A nanobody against a Eubacteriales nucleotidyltransferase domain protein

A glutamate at the very end of the target sequence marked one edge of this site, on a nucleotidyltransferase domain protein from Eubacteriales. The binder was a nanobody (VHH). Every structure here was modelled, and every effect on binding is a prediction rather than a measurement.

Target: MKMHSQEQIQTITKEIVDEVIQLLQENVYKIVLYGSYARGDFTKESDIDVLILLNCDKEQVMKYRKQISRLSSRIGLKNDVEVSLLLRDRETFEKQGDTLPFYKNVKKEGVALYE

Starting nanobody: QVQLVESGGGLVQPGGSLRLSCAASGSNFGLKVKGWYRQAPGKQRELVAHIYVVGNTKYADSVKGRFTISRDNAKNTVYLQMNSLKPEDTAVYYCNERNAFSGSGGYVNRGSGNSWGQGTQVTVSS

Here is the predicted structure of the unmutated complex.
Amino acid sequence: MKMHSQEQIQTITKEIVDEVIQLLQENVYKIVLYGSYARGDFTKESDIDVLILLNCDKEQVMKYRKQISRLSSRIGLKNDVEVSLLLRDRETFEKQGDTLPFYKNVKKEGVALYE
Amino acid sequence: QVQLVESGGGLVQPGGSLRLSCAASGSNFGLKVKGWYRQAPGKQRELVAHIYVVGNTKYADSVKGRFTISRDNAKNTVYLQMNSLKPEDTAVYYCNERNAFSGSGGYVNRGSGNSWGQGTQVTVSS
């Protein structure tokens, strides 16, 4: 099974948000769904793509990457879907958000899960 | 493109209640942030309420405790239950869908990523 209903996607994204907030607490600035699930053109092979923006600097972001990777794997396995969690500092995103194609696309299509 | 149609506005006495509905058509998925804004004559369009896909809600201070936003994903519809209405609530109410980086801060941002309905008039007067 790979094609999730809108209700299942709501449940999975709520789980992602709850787990991320539990791990990172007040460091979280925004959690954003992007990619095919945000556009609504996902397939059964599509990842659930989520960007986590933090209020901390790049060095602090790097400290959480391993924990975030474990979180994505656990939630993905539980829900039989690939979950891609991308962690970035807010400052880098804001400085590069109007120039890099990836960040431009996130700004264009991203859906706030938490802010 | 997505089309948003508001309904449920009207004339009501102070202390009364109204329930606004916003039906989305042409929308390909219901994950976007949904909200209600309002605009009184001569004023900027201001946030009333947001509802996020994960169920969280945010309200303008002026309506907390009186208004409730909700949604029904099966009907692709967002509701605003307005209780204890005051003359200050008189405005055109607009339904909105926005992306993560537009419409923050309680005011309408220019730019792409916002979809609006045509509005429904709410008038609170004796």

Numbering runs sequentially along each chain, without an antibody scheme. That glutamate was the target's Glu115. At the start, the binder's CDR1 lay near the target's first helix and Phe42, CDR2 spanned that helix and the C-terminal residues, and CDR3 reached a hydrophobic pocket around Val32 and Phe93. Each step mutated the binder's current lead.

Step 1. With Tyr52Phe in CDR2 and Phe101Asn in CDR3, the binder was predicted to bind far worse, and no reliable pose emerged. Tyr52 had hydrogen-bonded to the target's Glu115, while Phe101 had nestled among target Lys30, Val32, Leu53, Phe93, Val106 and Lys107. Losing the hydroxyl or putting an amide in that greasy pocket could each have contributed.

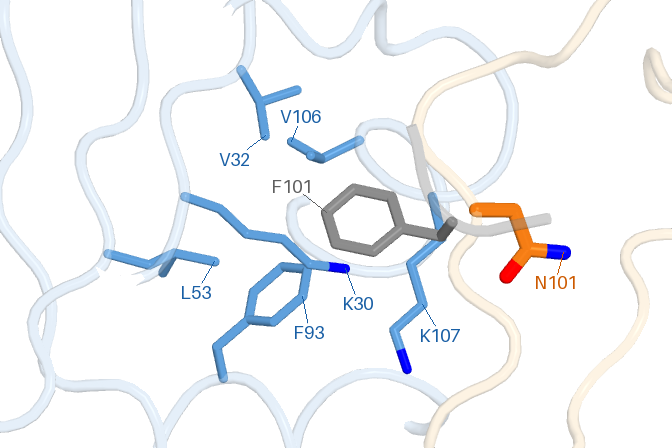
Phe101Asn beside target Val32, Leu53 and Phe93, with the old side chain gray, the new one orange and target residues blue. Dashes in these pictures mark polar contacts in a single prediction; the discussion ignores those that don't recur across predictions.

Step 2. The computed effect of Phe101Val alone was strongly negative, again leaving no trustworthy pose. Valine is hydrophobic, so greasiness was evidently not enough. The pocket probably needed the size and flat shape of the ring.

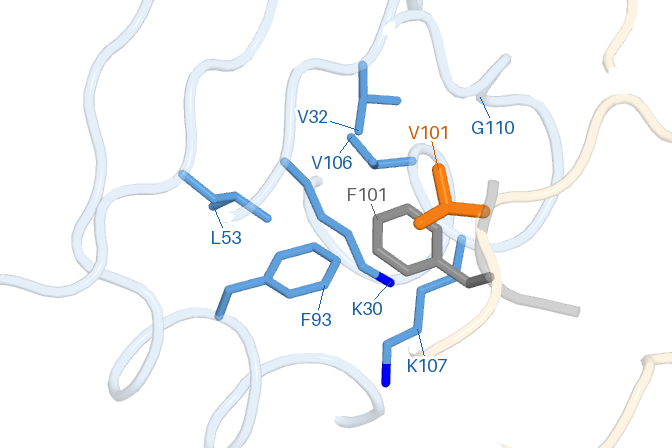
Phe101Val with target Val32, Leu53, Phe93 and Val106.

Step 3. Against the current lead, Val33Asp in CDR1 with Tyr52Met likely won on binding, and the pair was carried forward. Asp33 kept valine's contact with target Ala112 and added a hydrogen bond to its backbone, a natural partner for a carboxylate. Met52 gave up the bond to target Glu115 but reached Tyr114. The binder's Gly30, Leu31 and Lys32 also gained contacts, and neither mutation could be credited alone.

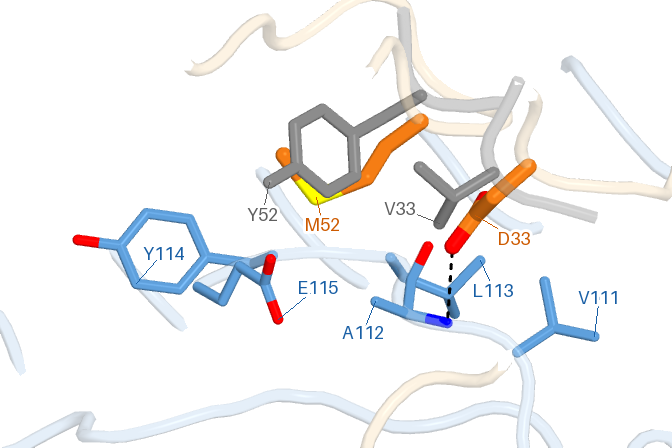
Tyr52Met and Val33Asp with target Ala112, Tyr114 and Glu115.

Step 4. With Leu31Pro in CDR1 and Phe101Glu, the modelled binder appeared to bind far less tightly and could not be placed with confidence. Leu31 had rested on the target's Gln6, Ile9 and Phe42. Proline may have distorted the loop, and burying a charge in place of Phe101 would be costly.

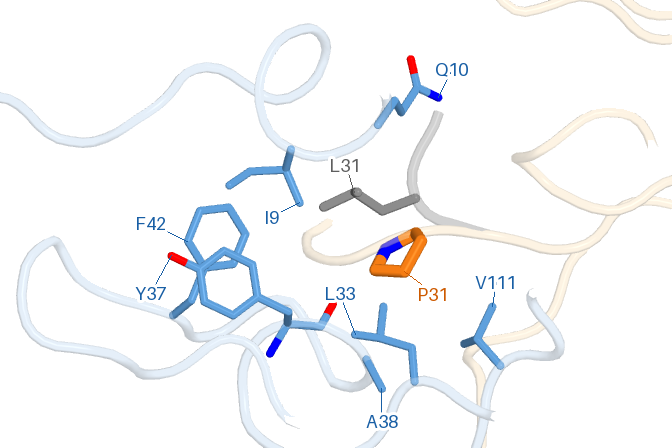
Leu31Pro, laid onto the earlier design's pose, with target Ile9, Tyr37 and Phe42.

Step 5. Leu31Glu with Arg98His in CDR3 placed far below the current lead in predicted binding. Glu31 kept target Gln6 but lost Ile9 and Phe42, hydrophobic partners ill suited to an acid. His98 hydrogen-bonded to target Glu115, which Arg98 had only grazed in the lead. However, the binder's Asp33 now sat near that same glutamate, a possible repulsion.

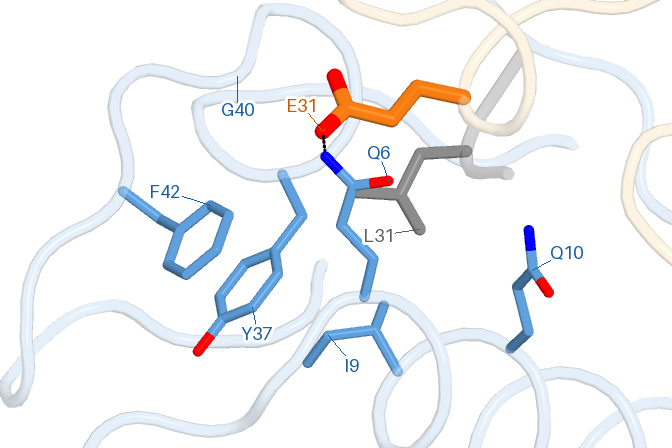
Leu31Glu with target Gln6, Ile9 and Phe42.

Step 6. The variant with Asn28Trp in CDR1 and Asn99Gln in CDR3 was expected to bind about as tightly as the current lead, which stayed. Trp28 traded a hydrogen bond to target Gln6 for packing on Gln6 and Phe42, while binder Leu31 lost Phe42. Gln99 dropped asparagine's bonds to the backbone of target Lys107 and Lys108. Gains and losses may have cancelled, or these bonds mattered little.

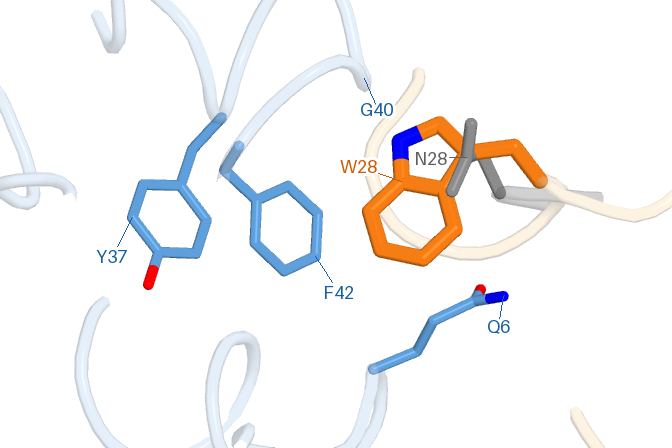
Asn28Trp with target Gln6 and Phe42.

Step 7. With Asn99His alone, the binder was predicted to bind better, and it became the current lead. Histidine kept the hydrogen bond to the backbone of target Lys108 and lost the one to Lys107. The contacts did not explain the gain, though they suggested that the Lys107 bond was dispensable.

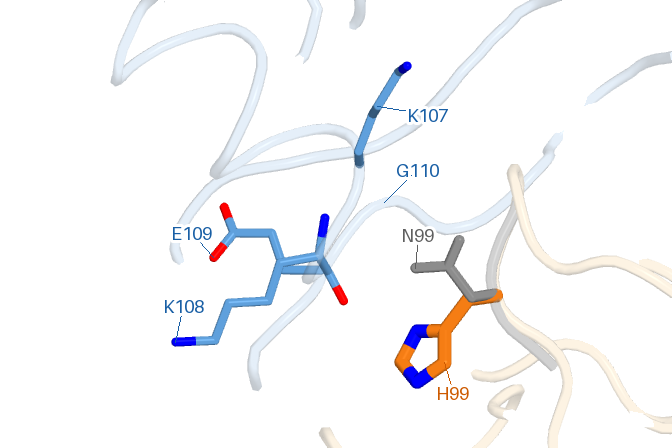
Asn99His with target Lys107 and Lys108.

Step 8. The modelled effect of Val53Leu in CDR2 with Phe101Thr was strongly negative. Leu53 extended valine's contact with target Leu113 to Gln10, Thr13 and Val111. Thr101 made a backbone hydrogen bond to target Lys30 but lost all of the ring's packing. Given step 2, the vacated pocket was the likelier cause.

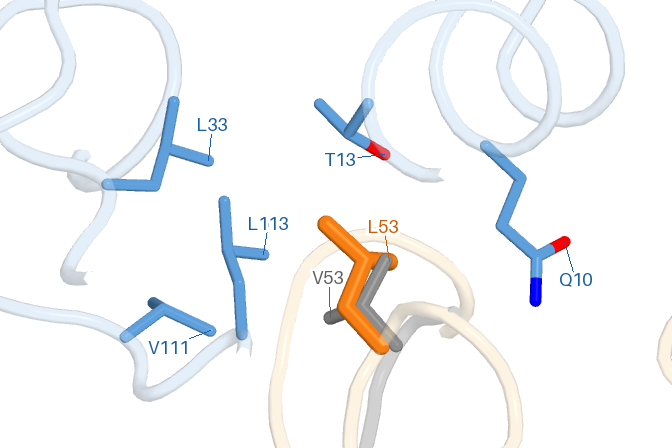
Val53Leu with target Gln10, Thr13, Val111 and Leu113.

Step 9. Against the current lead, Leu31Lys with Val53Tyr likely lost heavily on binding, and the model found no dependable pose. Lysine brought a charge to where leucine had lain on target Ile9 and Phe42, and tyrosine may have been too bulky beside target Leu113. Their effects could not be separated.

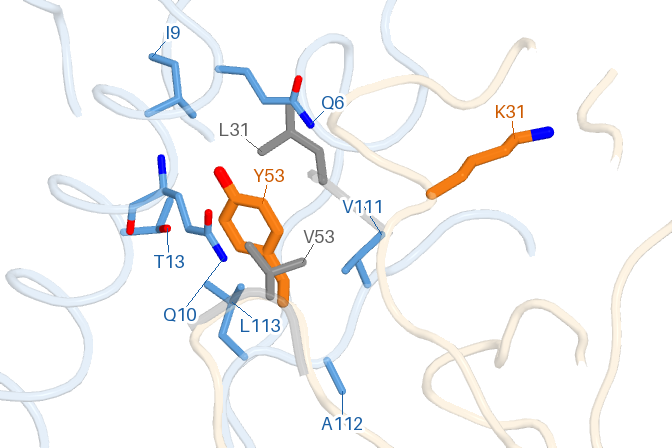
Val53Tyr and Leu31Lys with target Ile9, Gln10 and Leu113.

Step 10. With Met52Tyr and His99Leu, the binder appeared in the model to bind more tightly, and both were kept. The restored Tyr52 lost target Tyr114 but regained its hydrogen bond to Glu115. Leu99 only brushed target residues 108 to 111, so a side-chain hydrogen bond there seemed unnecessary. Elsewhere, binder Asn28 bonded to the backbone of target Ala38, and binder Leu31 exchanged target Gln6 for Tyr37. The gain belonged to the pair.

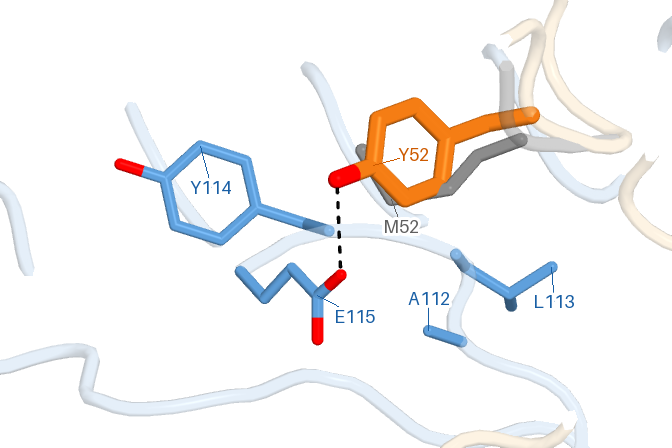
Met52Tyr with target Ala112, Tyr114 and Glu115.

Step 11. Lys34Gln in CDR1 with Arg110Glu in CDR3 placed above the current lead in predicted binding and replaced it. Neither position touched the target consistently, before or after, and binder Arg71 actually lost its hold on target Gln10. The contacts offered no explanation. A less positive binder might have suited this lysine-bearing surface, but that was conjecture.

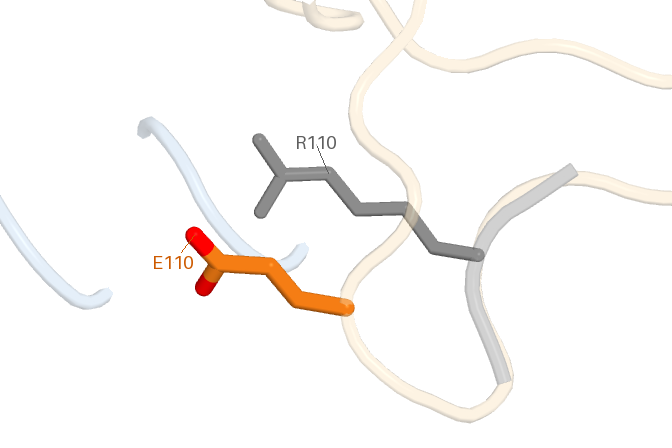
Arg110Glu, with the old binder laid onto the new pose and no target residue close enough to draw.

Step 12. The variant with Ala100Leu in CDR3 and Phe101Val was expected to bind far less tightly than the current lead. Ala100 had lain against target Val32, Val111 and Ala112, its backbone bonded to target Lys30 and Gly110. Of these, Leu100 kept only the Gly110 bond and moved onto target Lys107, which Val101 hardly reached. The loop seemed to have slipped from its pocket.

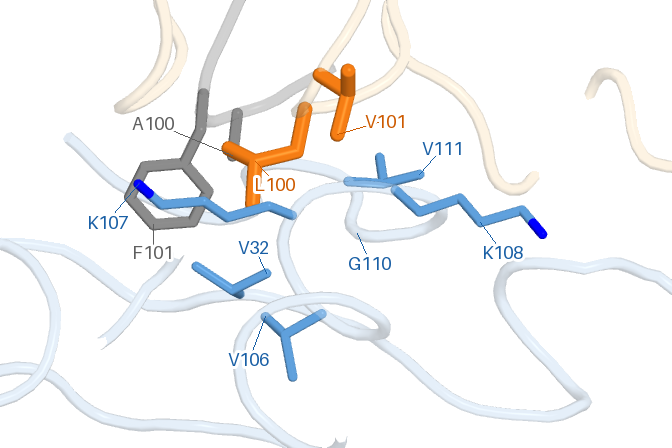
Phe101Val and Ala100Leu, with the old binder laid onto the new pose, beside target Val32, Lys107 and Gly110.

Step 13. With Asn28Gly and Phe101Leu, the binder was predicted to bind far worse, and its pose shifted. Gly28 lost asparagine's hydrogen bonds to the backbone of target Tyr37 and Ala38. Leu101 gained a backbone bond to target Lys107 but packed only against Val32. Even leucine apparently filled the pocket poorly, though the glycine may have shared the blame.

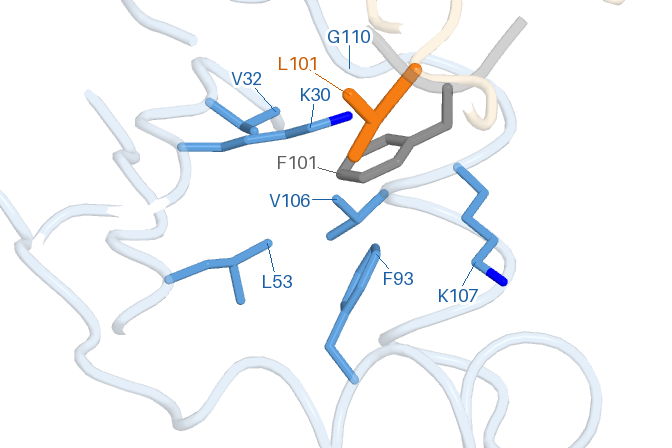
Phe101Leu with target Val32, Leu53, Phe93 and Lys107.

Step 14. The computed effect of Val53Leu with Ala100Gln was negative. Leu53 retained target Gln10 and Leu113 and added Val111, whereas Gln100 held none of alanine's contacts, including its backbone bonds. A long polar side chain probably did not fit that snug spot, although Leu53 was never tested alone.

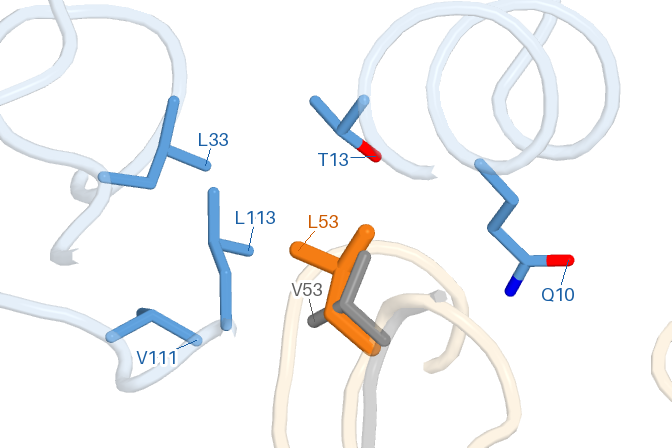
Val53Leu with target Gln10, Val111 and Leu113.

Step 15. Against the current lead, Asn28Thr with Ala100Leu likely lost by a wide margin on predicted binding. Thr28 still touched target Gly40 but lost the bonds to Tyr37 and Ala38. Leu100 packed against target Lys30, Val32 and Ala112 without either backbone bond, and binder Phe101 lost target Leu53 and Val106. Extra bulk at 100 may have levered the neighboring ring partly out.

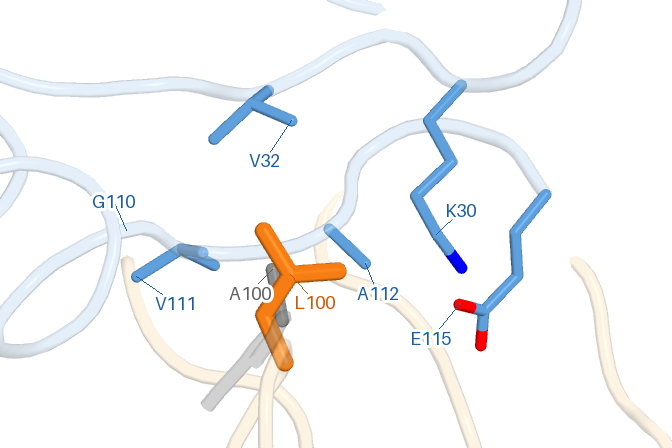
Ala100Leu with target Lys30, Val32, Gly110 and Ala112.

Step 16. With Gly30Lys in CDR1 and Val54Ala in CDR2, the modelled binder appeared to bind far less tightly. Binder Lys30 lay along target Gln6, Glu7 and Gln10, keeping the backbone bond to Gln10 but not to Gln6. Ala54 touched target Lys14 and Val17 but lost Thr13 and Leu113. Crowding against the helix or thinner hydrophobic packing could have been responsible.

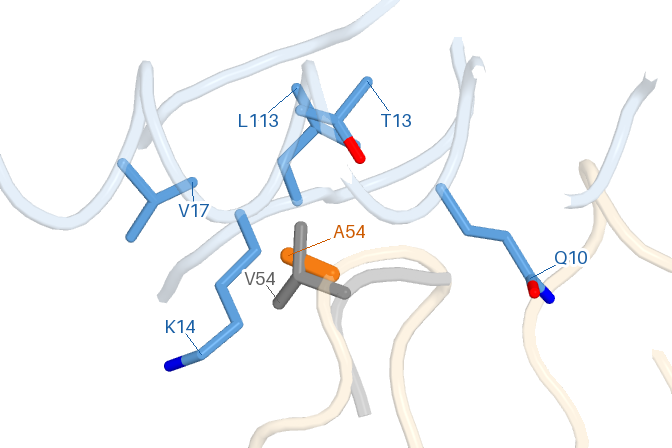
Val54Ala with target Thr13, Lys14, Val17 and Leu113.

Step 17. Leu31Trp alone placed far below the current lead in predicted binding. The indole kept target Ile9 and Tyr37 and reached Gln6, Gln10 and Leu33, but lost Phe42, while binder Gly30 lost its backbone bond to target Gln6. Despite touching more residues, tryptophan probably fitted less well than leucine.

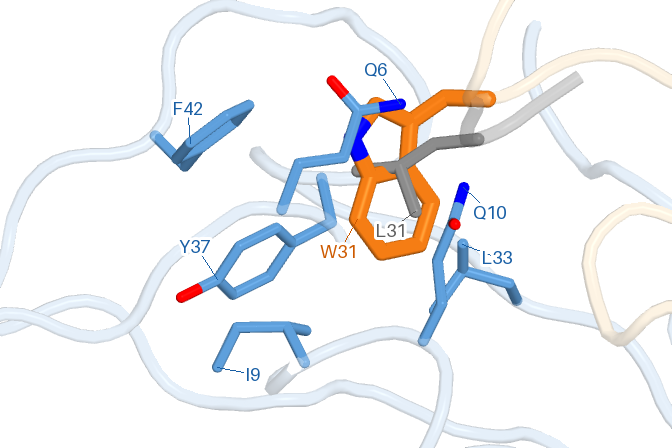
Leu31Trp with target Gln6, Ile9, Tyr37 and Phe42.

The best design overall came from step 11. It carried Val33Asp, Lys34Gln, Asn99Leu and Arg110Glu, had a confidently modelled interface, and was predicted to bind far better than the start.

Final nanobody: QVQLVESGGGLVQPGGSLRLSCAASGSNFGLKDQGWYRQAPGKQRELVAHIYVVGNTKYADSVKGRFTISRDNAKNTVYLQMNSLKPEDTAVYYCNERLAFSGSGGYVNEGSGNSWGQGTQVTVSS

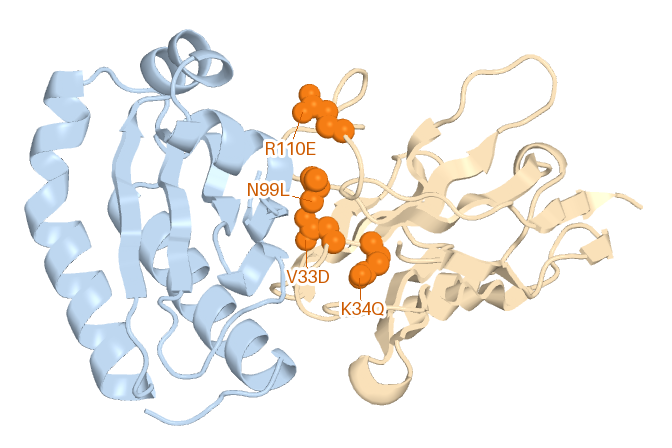
The whole final complex, with the target pale blue, the binder pale orange and side chains that differ from the start as orange spheres.

The predictions favored an aromatic ring at binder position 101, filling the pocket around target Val32, Leu53, Phe93 and Val106. Beside it, they favored a small alanine at 100, letting the backbone bond to target Lys30 and Gly110. At binder 31 they favored leucine, a medium-sized hydrophobe against target Ile9, Tyr37 and Phe42.

The favored design also used binder Asn28, Gly30 and Lys32 to hydrogen-bond around target Gln6, Gln10, Tyr37 and Ala38, and Val53 and Val54 to cover the helix and target Leu113. Binder Asp33 bonded to the backbone of target Ala112, while Tyr52, Lys58 and Arg98 engaged target Glu115. Position 99 accepted polar or hydrophobic side chains, and removing positive charge at 34 and 110 helped as a pair, for unclear reasons.

The predictions argued against smaller or polar residues at 101, bulk at 100, and charge, proline or tryptophan at 31. Only Phe101Val and Leu31Trp showed such losses in isolation, so the other warnings rested on paired mutations.